Antibody Fv design against the chaperone NapD

The target is NapD from Azoarcus sp., a chaperone for periplasmic nitrate reductase. The binding site spans one face of a helix, the neighboring strands and the loops between them, and mixes hydrophobic side chains with glutamates.

Target sequence: MLEDIEVHVTGVLVQALPDHVQAVCVAVANFPEAEVCAVSETGKLVVVCECASADETLALLDRIRDLAGVANVALVYQHTETGAEMDEEINDEADPPRVH

Starting antibody: VH: QVQLQESGPGLVAPSQSLSITCTVSGFSLTDRTVNWVRQPPGKGLEWLGMILSFGLAFYNSALKSRLSISKDNSKSQVFLKMNSLHTDDTARYYCARKGELAIEYWGQGTTLTVSS VL: DIVLTQSPASLSASVGETVTITCRASGNIYDGLAWYQQKQGKSPQLLVYYADSLADGVPSRFSGSGSGTQYSLKINSLQPDDFGSYYCQHFLGFPKTFGGGTKLEIK

Predicted structure:
């Protein structure tokens, strides 16, 4: 049985409390499904997540929301692709990825 | 037991394209990200980009217009492609995998020379 | 983009000496800094991550410190095997910038 691989690419904006920005960055960077793309001086993190399903995506967002010092998690985009489509190059800078 | 090994063409003419392959073992590409780094002769390390477990790629903004990173999970291979080569692209090219937080596992690197 | 400035660019020292290499970031990097050692002709090797955590197998005479925009790598009691180049890297964000390097040479 070979499944079509679904990849859920989710961009989130995470607001950390000012005195928790460092701890939140490290905690998010330790999630294997996530990568911190940028951190602002006001404590906003741009985070990209890759998950195999909508349920895993929601669970990951809940884990991020539950981190100490996270005030808000806002979904800024979400896209679902097959694994073959994700293997093609997206021509992005080191900034957050764009959906192709 | 984690290993990465780069292979590439060695010598390429200016304005042509580069393709380097990173073959990995001891881990699955679906579980870990892979980074590309280069080092011109006698100079420092330059981060080129990375590819996530499912294929999403990020690039050094200075090189983004010329770079492409992709992979084939079933072959345990990651690919670096670079177009419009200059002599300044002469360097040793590494693929490398993250440990817990920082890049920890490096290939031996492969040398690319861009020369007429 | 974060720029990392290492100093000194080169350094001569004798076996048994203690040296300190610095890395200054153009903005706060939240301890997301790693140090690498590269011996001539070899691939880089991770020494320190998260500013002050030693990687497995790294001797305790190496230590990292710093916070915010200022970071240091200290090497106590230099050994012959310590000569080579040292690089800092920012890894919590993009781009994952390297510093320009510090070449440590035997006097």
């Amino acid at each position: 049985m070979l499944e079509d691989i679904e990849v859920h690419v989710t961009g989130v904006l995470v607001q950390a409390l000012p005195d928790h920005v460092q701890a939140v960055c490290v905690a998010v960077a330790n999630f294997p499904e996530a990568e911190v793309c940028a951190v602002s001086e006001t404590g906003k993190l741009v985070v990209v997540c890759e998950c195999a399903s909508a349920d895993e995506t929601l669970a990951l967002l809940d884990r991020i929301r539950d981190l100490a010092g996270v005030a808000n998690v806002a979904l800024v985009y979400q896209h679902t692709e097959t694994g073959a489509e994700m293997d093609e190059e997206i021509n992005d800078e080191a900034d957050p990825p764009r959906v192709h | 037991q984690v290993q990465l090994q780069e292979s590439g063409p060695g010598l390429v003419a200016p304005s042509q394209s580069l393709s380097i392959t990173c073959t990995v073992s001891g881990f699955s590409l679906t579980d870990r990200t892979v980074n590309w780094v280069r080092q011109p002769p006698g100079k420092g390390l330059e981060w080129l980009g990375m590819i996530l477990s499912f294929g999403l790629a990020f690039y050094n903004s200075a090189l983004k217009s010329r770079l492409s990173i992709s992979k084939d999970n079933s072959k345990s291979q990651v690919f670096l492609k670079m177009n419009s080569l200059h002599t300044d692209d002469t360097a040793r090219y590494y693929c490398a995998r993250k440990g817990e937080l920082a890049i920890e596992y490096w290939g031996q690197g492969t040398t690319l020379t861009v020369s007429s | 983009d974060i720029v990392l400035t290492q100093s000194p660019a080169s350094l001569s020292a004798s076996v048994g000496e203690t040296v300190t290499i610095t890395c200054r970031a153009s903005g706060n990097i939240y301890d997301g800094l790693a140090w690498y050692q590269q011996k001539q002709g070899k691939s880089p090797q991770l020494l320190v991550y998260y500013a002050d955590s030693l990687a497995d197998g790294v001797p305790s005479r190496f230590s990292g410190s710093g916070s915010g925009t200022q970071y240091s790598l200290k090497i106590n009691s230099l050994q012959p095997d310590d000569f080579g180049s040292y690089y800092c890297q920012h890894f919590l964000g993009f781009p994952k910038t390297f510093g320009g390097g510090t070449k440590l040479e035997i006097k």

Residues are numbered sequentially along each chain, without antibody numbering conventions. All structures and binding effects here are computed estimates that experiments would have to confirm. Each variant is compared with the parent sequence, meaning the best design up to that point.

1. Heavy-chain A57L enlarges a CDR-H2 alanine that has no lasting contact with the target. Predicted binding is unchanged, and the parent sequence stays. The antibody sits a little differently, but leucine finds no steady partner either, so its bulk probably goes unused.

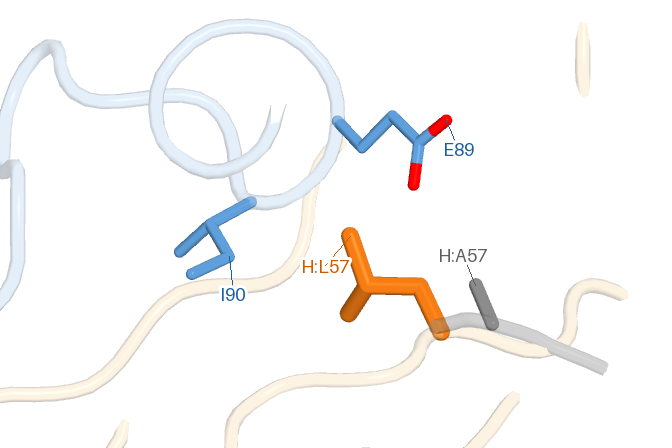
Heavy-chain A57L with target Glu89 and Ile90, showing the old side chain in gray, the new one in orange and target residues in blue. These views use one predicted model apiece and draw its polar contacts as dashes; only those that persist from model to model count as bonds in the text.

2. Heavy-chain F54H is paired with light-chain F94L. In CDR-H2, Phe54 touches target Val7 and Glu50 and hydrogen-bonds to Glu50 through its backbone. In CDR-L3, Phe94 lies against target Glu35 and Cys37, with a backbone hydrogen bond to Cys37. The pair is predicted to strengthen binding, and both substitutions are carried forward. His54 keeps the old contacts, reaches target Cys51 and Ala52, and adds a side-chain hydrogen bond to Glu50, while Leu94 keeps only the Cys37 interactions. Heavy-chain Gly55 and Lys98 gain hydrogen bonds to target Glu50 and the Ala29 backbone, respectively, and light-chain Leu92 meets target Cys25. A polar ring plausibly suits the carboxylate, but neither substitution can be credited alone.

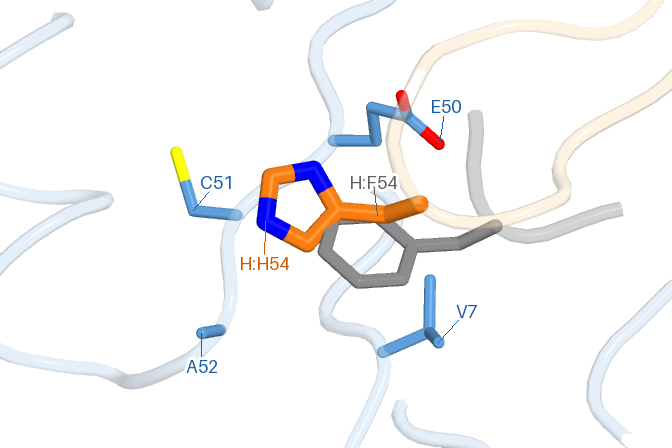
Heavy-chain F54H with target Val7, Glu50, Cys51 and Ala52.

3. Heavy-chain L52N puts a small amide in place of the CDR-H2 leucine that rests against target Glu50. It is predicted to be severely harmful and is dropped. No reliable binding arrangement emerges, so new contacts cannot be read. Leucine may provide a nonpolar support for the loop that asparagine cannot.

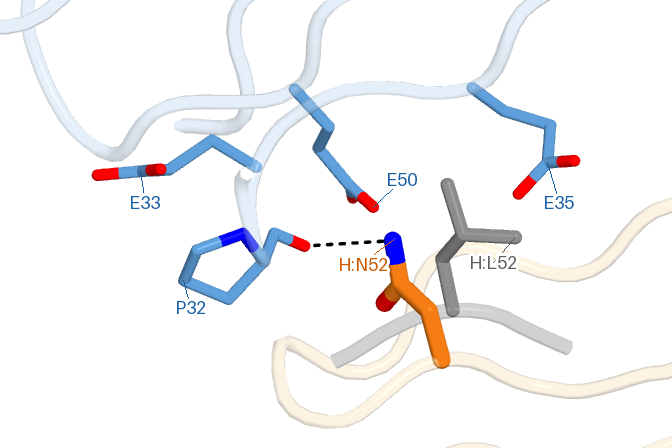
Heavy-chain L52N with target Pro32, Glu33, Glu35 and Glu50.

4. Heavy-chain G55R adds a long, charged side chain where glycine donates a backbone hydrogen bond to target Glu50. The variant ranks level with the parent sequence and is not kept. Arginine preserves that bond and reaches target Met86, but the antibody moves, and heavy-chain His54 loses its Val7 contact and side-chain bond to Glu50. Gains and losses may cancel.

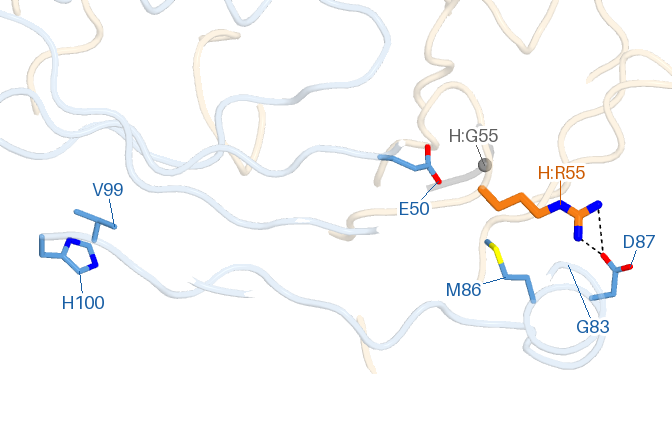
Heavy-chain G55R with target Glu50, Gly83, Met86 and Asp87.

5. Light-chain Y30F removes the hydroxyl from a CDR-L1 tyrosine that contacts target Val21, Gln22 and Val39. Predicted binding is improved, and this becomes the parent sequence. Phenylalanine stays on both valines and trades Gln22 for Ser40, while light-chain Asp31 and Tyr50 also lose contacts with Gln22. A nonpolar ring suits the valines, though the contacts do not clearly explain the gain.

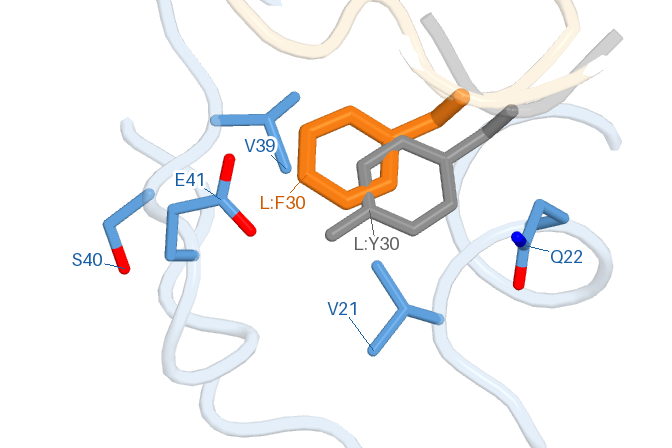
Light-chain Y30F with target Val21, Gln22, Val39 and Ser40.

6. Heavy-chain L56R comes with light-chain G93P. Leu56, in CDR-H2, touches target Val9, Glu50 and Val99 and bonds to Glu50 through its backbone. Gly93, in CDR-L3, forms a backbone hydrogen bond with target Val36. The variant ranks far lower, yields no dependable model of the complex and is discarded. Arginine would bring charge next to valines, while proline restricts the backbone and lacks an amide hydrogen. Either or both could be responsible.

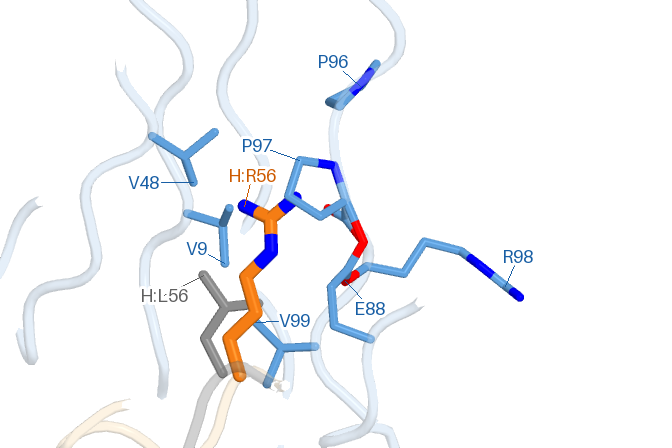
Heavy-chain L56R, overlaid on the earlier design's pose, with target Val9, Val48 and Val99.

7. Heavy-chain S53L replaces a CDR-H2 serine whose only interaction is a backbone hydrogen bond to target Glu50. The substitution is predicted to be helpful and joins the parent sequence. Leucine retains the bond and extends to target Pro32 and Glu33, probably covering loop surface that serine cannot reach. The complex adjusts, giving up the bond between light-chain Gly93 and target Val36.

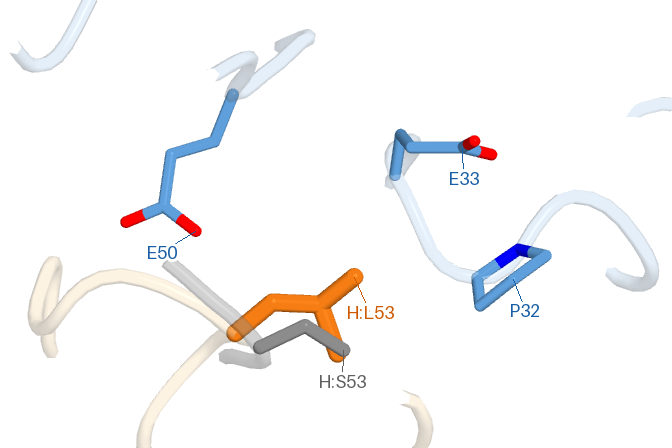
Heavy-chain S53L with target Pro32, Glu33 and Glu50.

8. Light-chain L94W places a large aromatic ring where leucine touches target Cys37 and pairs with its backbone. It is disfavored by the calculation, so leucine stays. Tryptophan keeps those interactions and adds target Glu35 and Val48, and the light-chain Gly93 bond returns, while heavy-chain His54 loses target Ala52. The ring may be too bulky for this strand surface, but the contacts alone do not account for the decline.

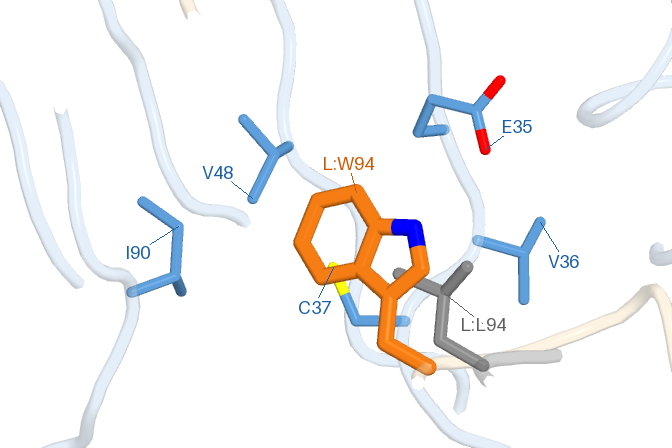
Light-chain L94W with target Glu35, Val36, Cys37 and Val48.

9. Heavy-chain L52R introduces a positive charge at the leucine lying against target Glu50. It is predicted to weaken binding and is not adopted. Arginine forms salt bridges with target Glu35 and Glu50 and hydrogen bonds to the Pro32 and Ala34 backbones. However, the antibody is displaced, and heavy-chain Leu53, Lys98 and Leu101 lose target Glu33, Ala29 and Val26, respectively. Together with the asparagine result, this suggests that leucine's nonpolar fit matters more here than charge pairing.

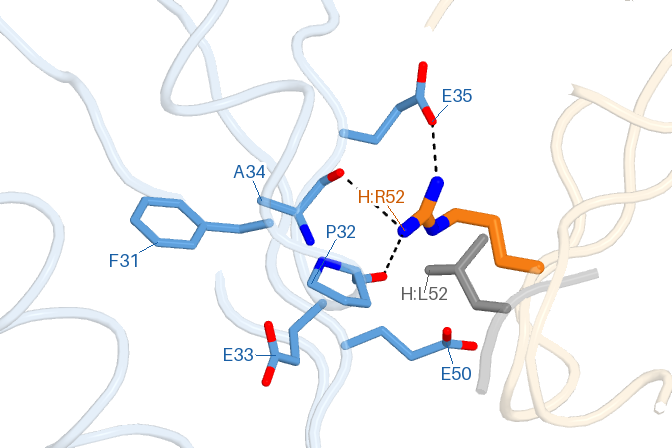
Heavy-chain L52R with target Pro32, Ala34, Glu35 and Glu50.

10. Heavy-chain L56Y is combined with light-chain N28A. Leu56 contacts target Val9 and Glu50, while Asn28, in CDR-L1, only grazes target Glu41. The pair is predicted to be harmless, with no advantage over the parent sequence, which stays. Tyrosine keeps leucine's interactions and adds target Met86, and alanine remains peripheral. Heavy-chain Leu101 and light-chain Leu92 lose contacts with the target helix, perhaps offsetting any gain.

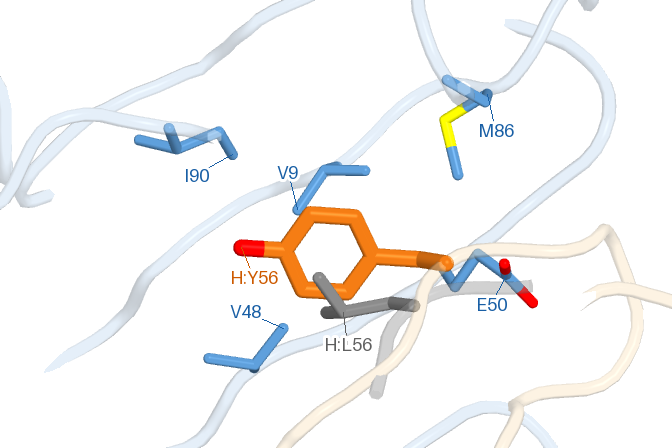
Heavy-chain L56Y with target Val9, Val48, Glu50 and Met86.

11. Light-chain F30Y restores the hydroxyl to the ring that touches target Val21, Val39 and Ser40. Predicted binding is essentially unchanged, and phenylalanine is retained. Tyrosine holds both valines, regains Gln22 and hydrogen-bonds to the Ser40 backbone. The preference seen in variant 5 therefore seems to depend on context, with the ring on the valines as the common feature.

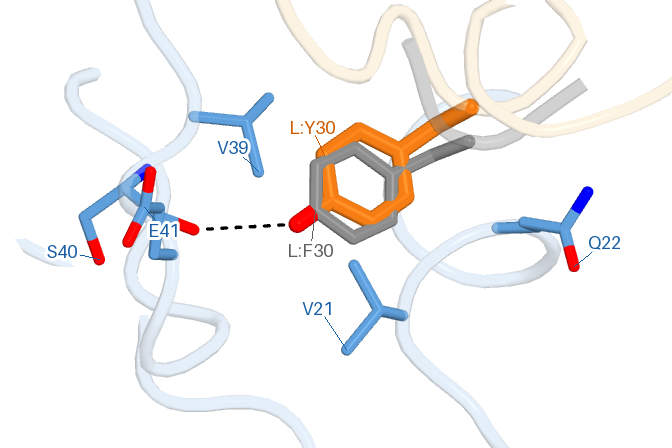
Light-chain F30Y with target Val21, Gln22, Val39 and Ser40.

12. Light-chain L92F and L94I alter the CDR-L3 leucines that contact target Cys25 and Cys37, respectively. The calculation has no clear preference, so neither is kept. Phe92 adds target Val26, and Ile94 preserves the Cys37 contact and backbone bond. As the antibody resettles, heavy-chain Lys98 exchanges its bond to target Ala29 for a salt bridge with Glu35, and heavy-chain Leu53 and Leu101 lose contacts. The interface appears rearranged with little net gain.

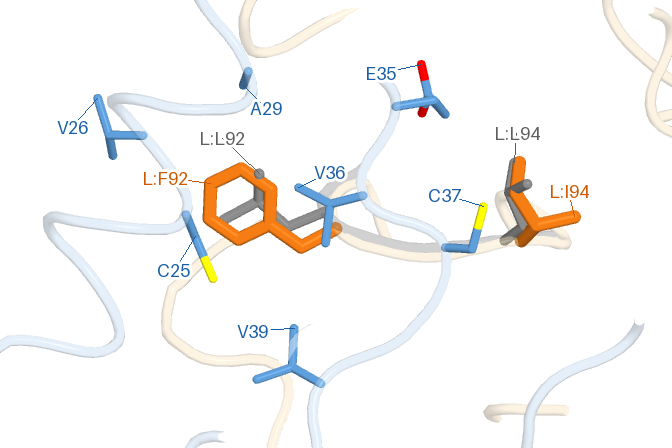
Light-chain L92F and L94I with target Cys25, Val26, Glu35 and Cys37.

13. Heavy-chain D31V removes a charge from CDR-H1, where aspartate just brushes target Pro32. The effect on predicted binding is neutral, and the parent sequence stands. Heavy-chain Leu101 loses target Ala29, and valine is as marginal as aspartate, probably too distant for its hydrophobicity to matter.

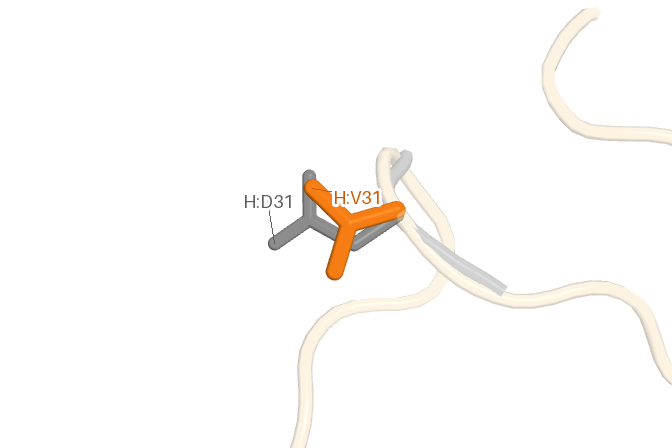
Heavy-chain D31V, with no target residue near enough to be drawn.

14. Heavy-chain G55R is paired with light-chain Y50N. Gly55 bonds to target Glu50 through its backbone, and Tyr50, in CDR-L2, touches target Val26 and hydrogen-bonds to the Gln22 backbone. The variant ranks about the same and is not carried forward. In a somewhat altered orientation, Arg55 keeps the backbone bond, touches target Val7 and forms a salt bridge with Glu81. Asn50 scarcely reaches Val26, and heavy-chain His54 again loses Val7. These effects may balance, though the substitutions cannot be separated.

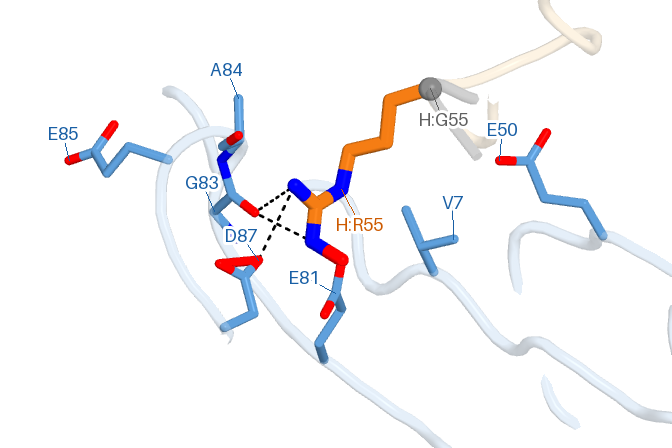
Heavy-chain G55R with target Val7, Glu50 and Glu81.

15. Light-chain N28Q lengthens the amide side chain that skims target Glu41. It is predicted to be harmless but brings no benefit, so asparagine stays. Glutamine makes fuller contact with Glu41, while the antibody moves and heavy-chain Leu101 loses target Ala29. This edge of the site seems to contribute little.

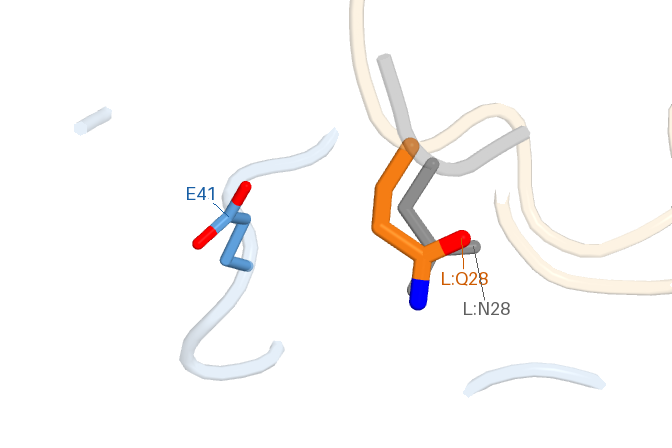
Light-chain N28Q with target Glu41.

16. Heavy-chain L56A trims the leucine that touches target Val9 and Glu50. Predicted binding is unchanged, and the parent sequence is retained. Alanine loses Val9 but keeps the Glu50 contact and backbone bond. With some repositioning, light-chain Gly93 regains target Val36 and Leu92 loses Cys25. Since alanine and tyrosine are both tolerated, the backbone bond probably matters more than side-chain size.

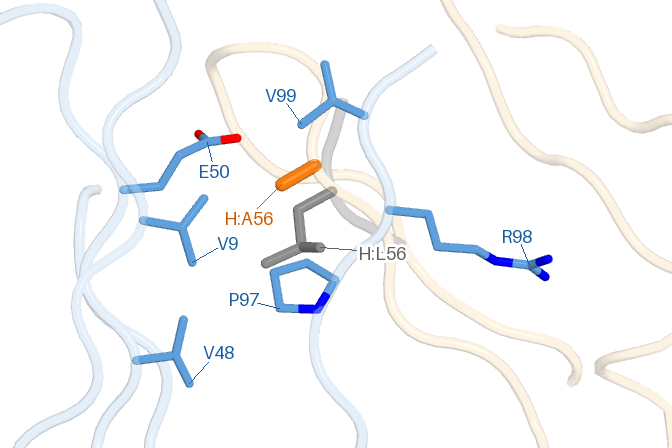
Heavy-chain L56A with target Val9, Val48 and Glu50.

The best design is variant 7, carrying heavy-chain S53L and F54H and light-chain Y30F and F94L. Its predicted binding is greatly improved over the start, and its interface is modelled with confidence.

Final sequence: VH: QVQLQESGPGLVAPSQSLSITCTVSGFSLTDRTVNWVRQPPGKGLEWLGMILLHGLAFYNSALKSRLSISKDNSKSQVFLKMNSLHTDDTARYYCARKGELAIEYWGQGTTLTVSS VL: DIVLTQSPASLSASVGETVTITCRASGNIFDGLAWYQQKQGKSPQLLVYYADSLADGVPSRFSGSGSGTQYSLKINSLQPDDFGSYYCQHFLGLPKTFGGGTKLEIK

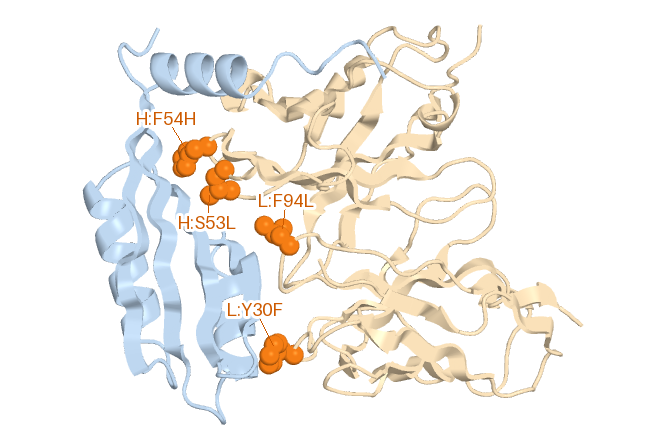
The final complex, with the target in pale blue, the antibody in pale orange and side chains that differ from the start as orange spheres.

The predictions favor an interface centered on target Glu50, held by backbone hydrogen bonds from heavy-chain residues 53 to 56. In the heavy chain, they favor leucine at 52 and a leucine at 53 that reaches target Pro32 and Glu33. Histidine at 54 belongs to the best design, although its benefit is seen only alongside light-chain F94L. Positions 55 and 56 allow more variety.

In the light chain, the predictions favor an aromatic ring at 30 against target Val21 and Val39, and a medium-sized aliphatic residue at 94 whose backbone pairs with Cys37. The best model also has light-chain Lys96 in a salt bridge with target Glu35, heavy-chain Phe58 against target Cys37 and Val48, and heavy-chain Leu101 on the helix, though no variant tests these positions.

The calculations argue against asparagine or arginine at heavy-chain 52, tryptophan at light-chain 94, and the combination of heavy-chain Arg56 with light-chain Pro93. The substitutions tried at heavy-chain 31 and 57 and light-chain 28 offer no predicted gain, and neither do added salt bridges that come at the cost of existing contacts.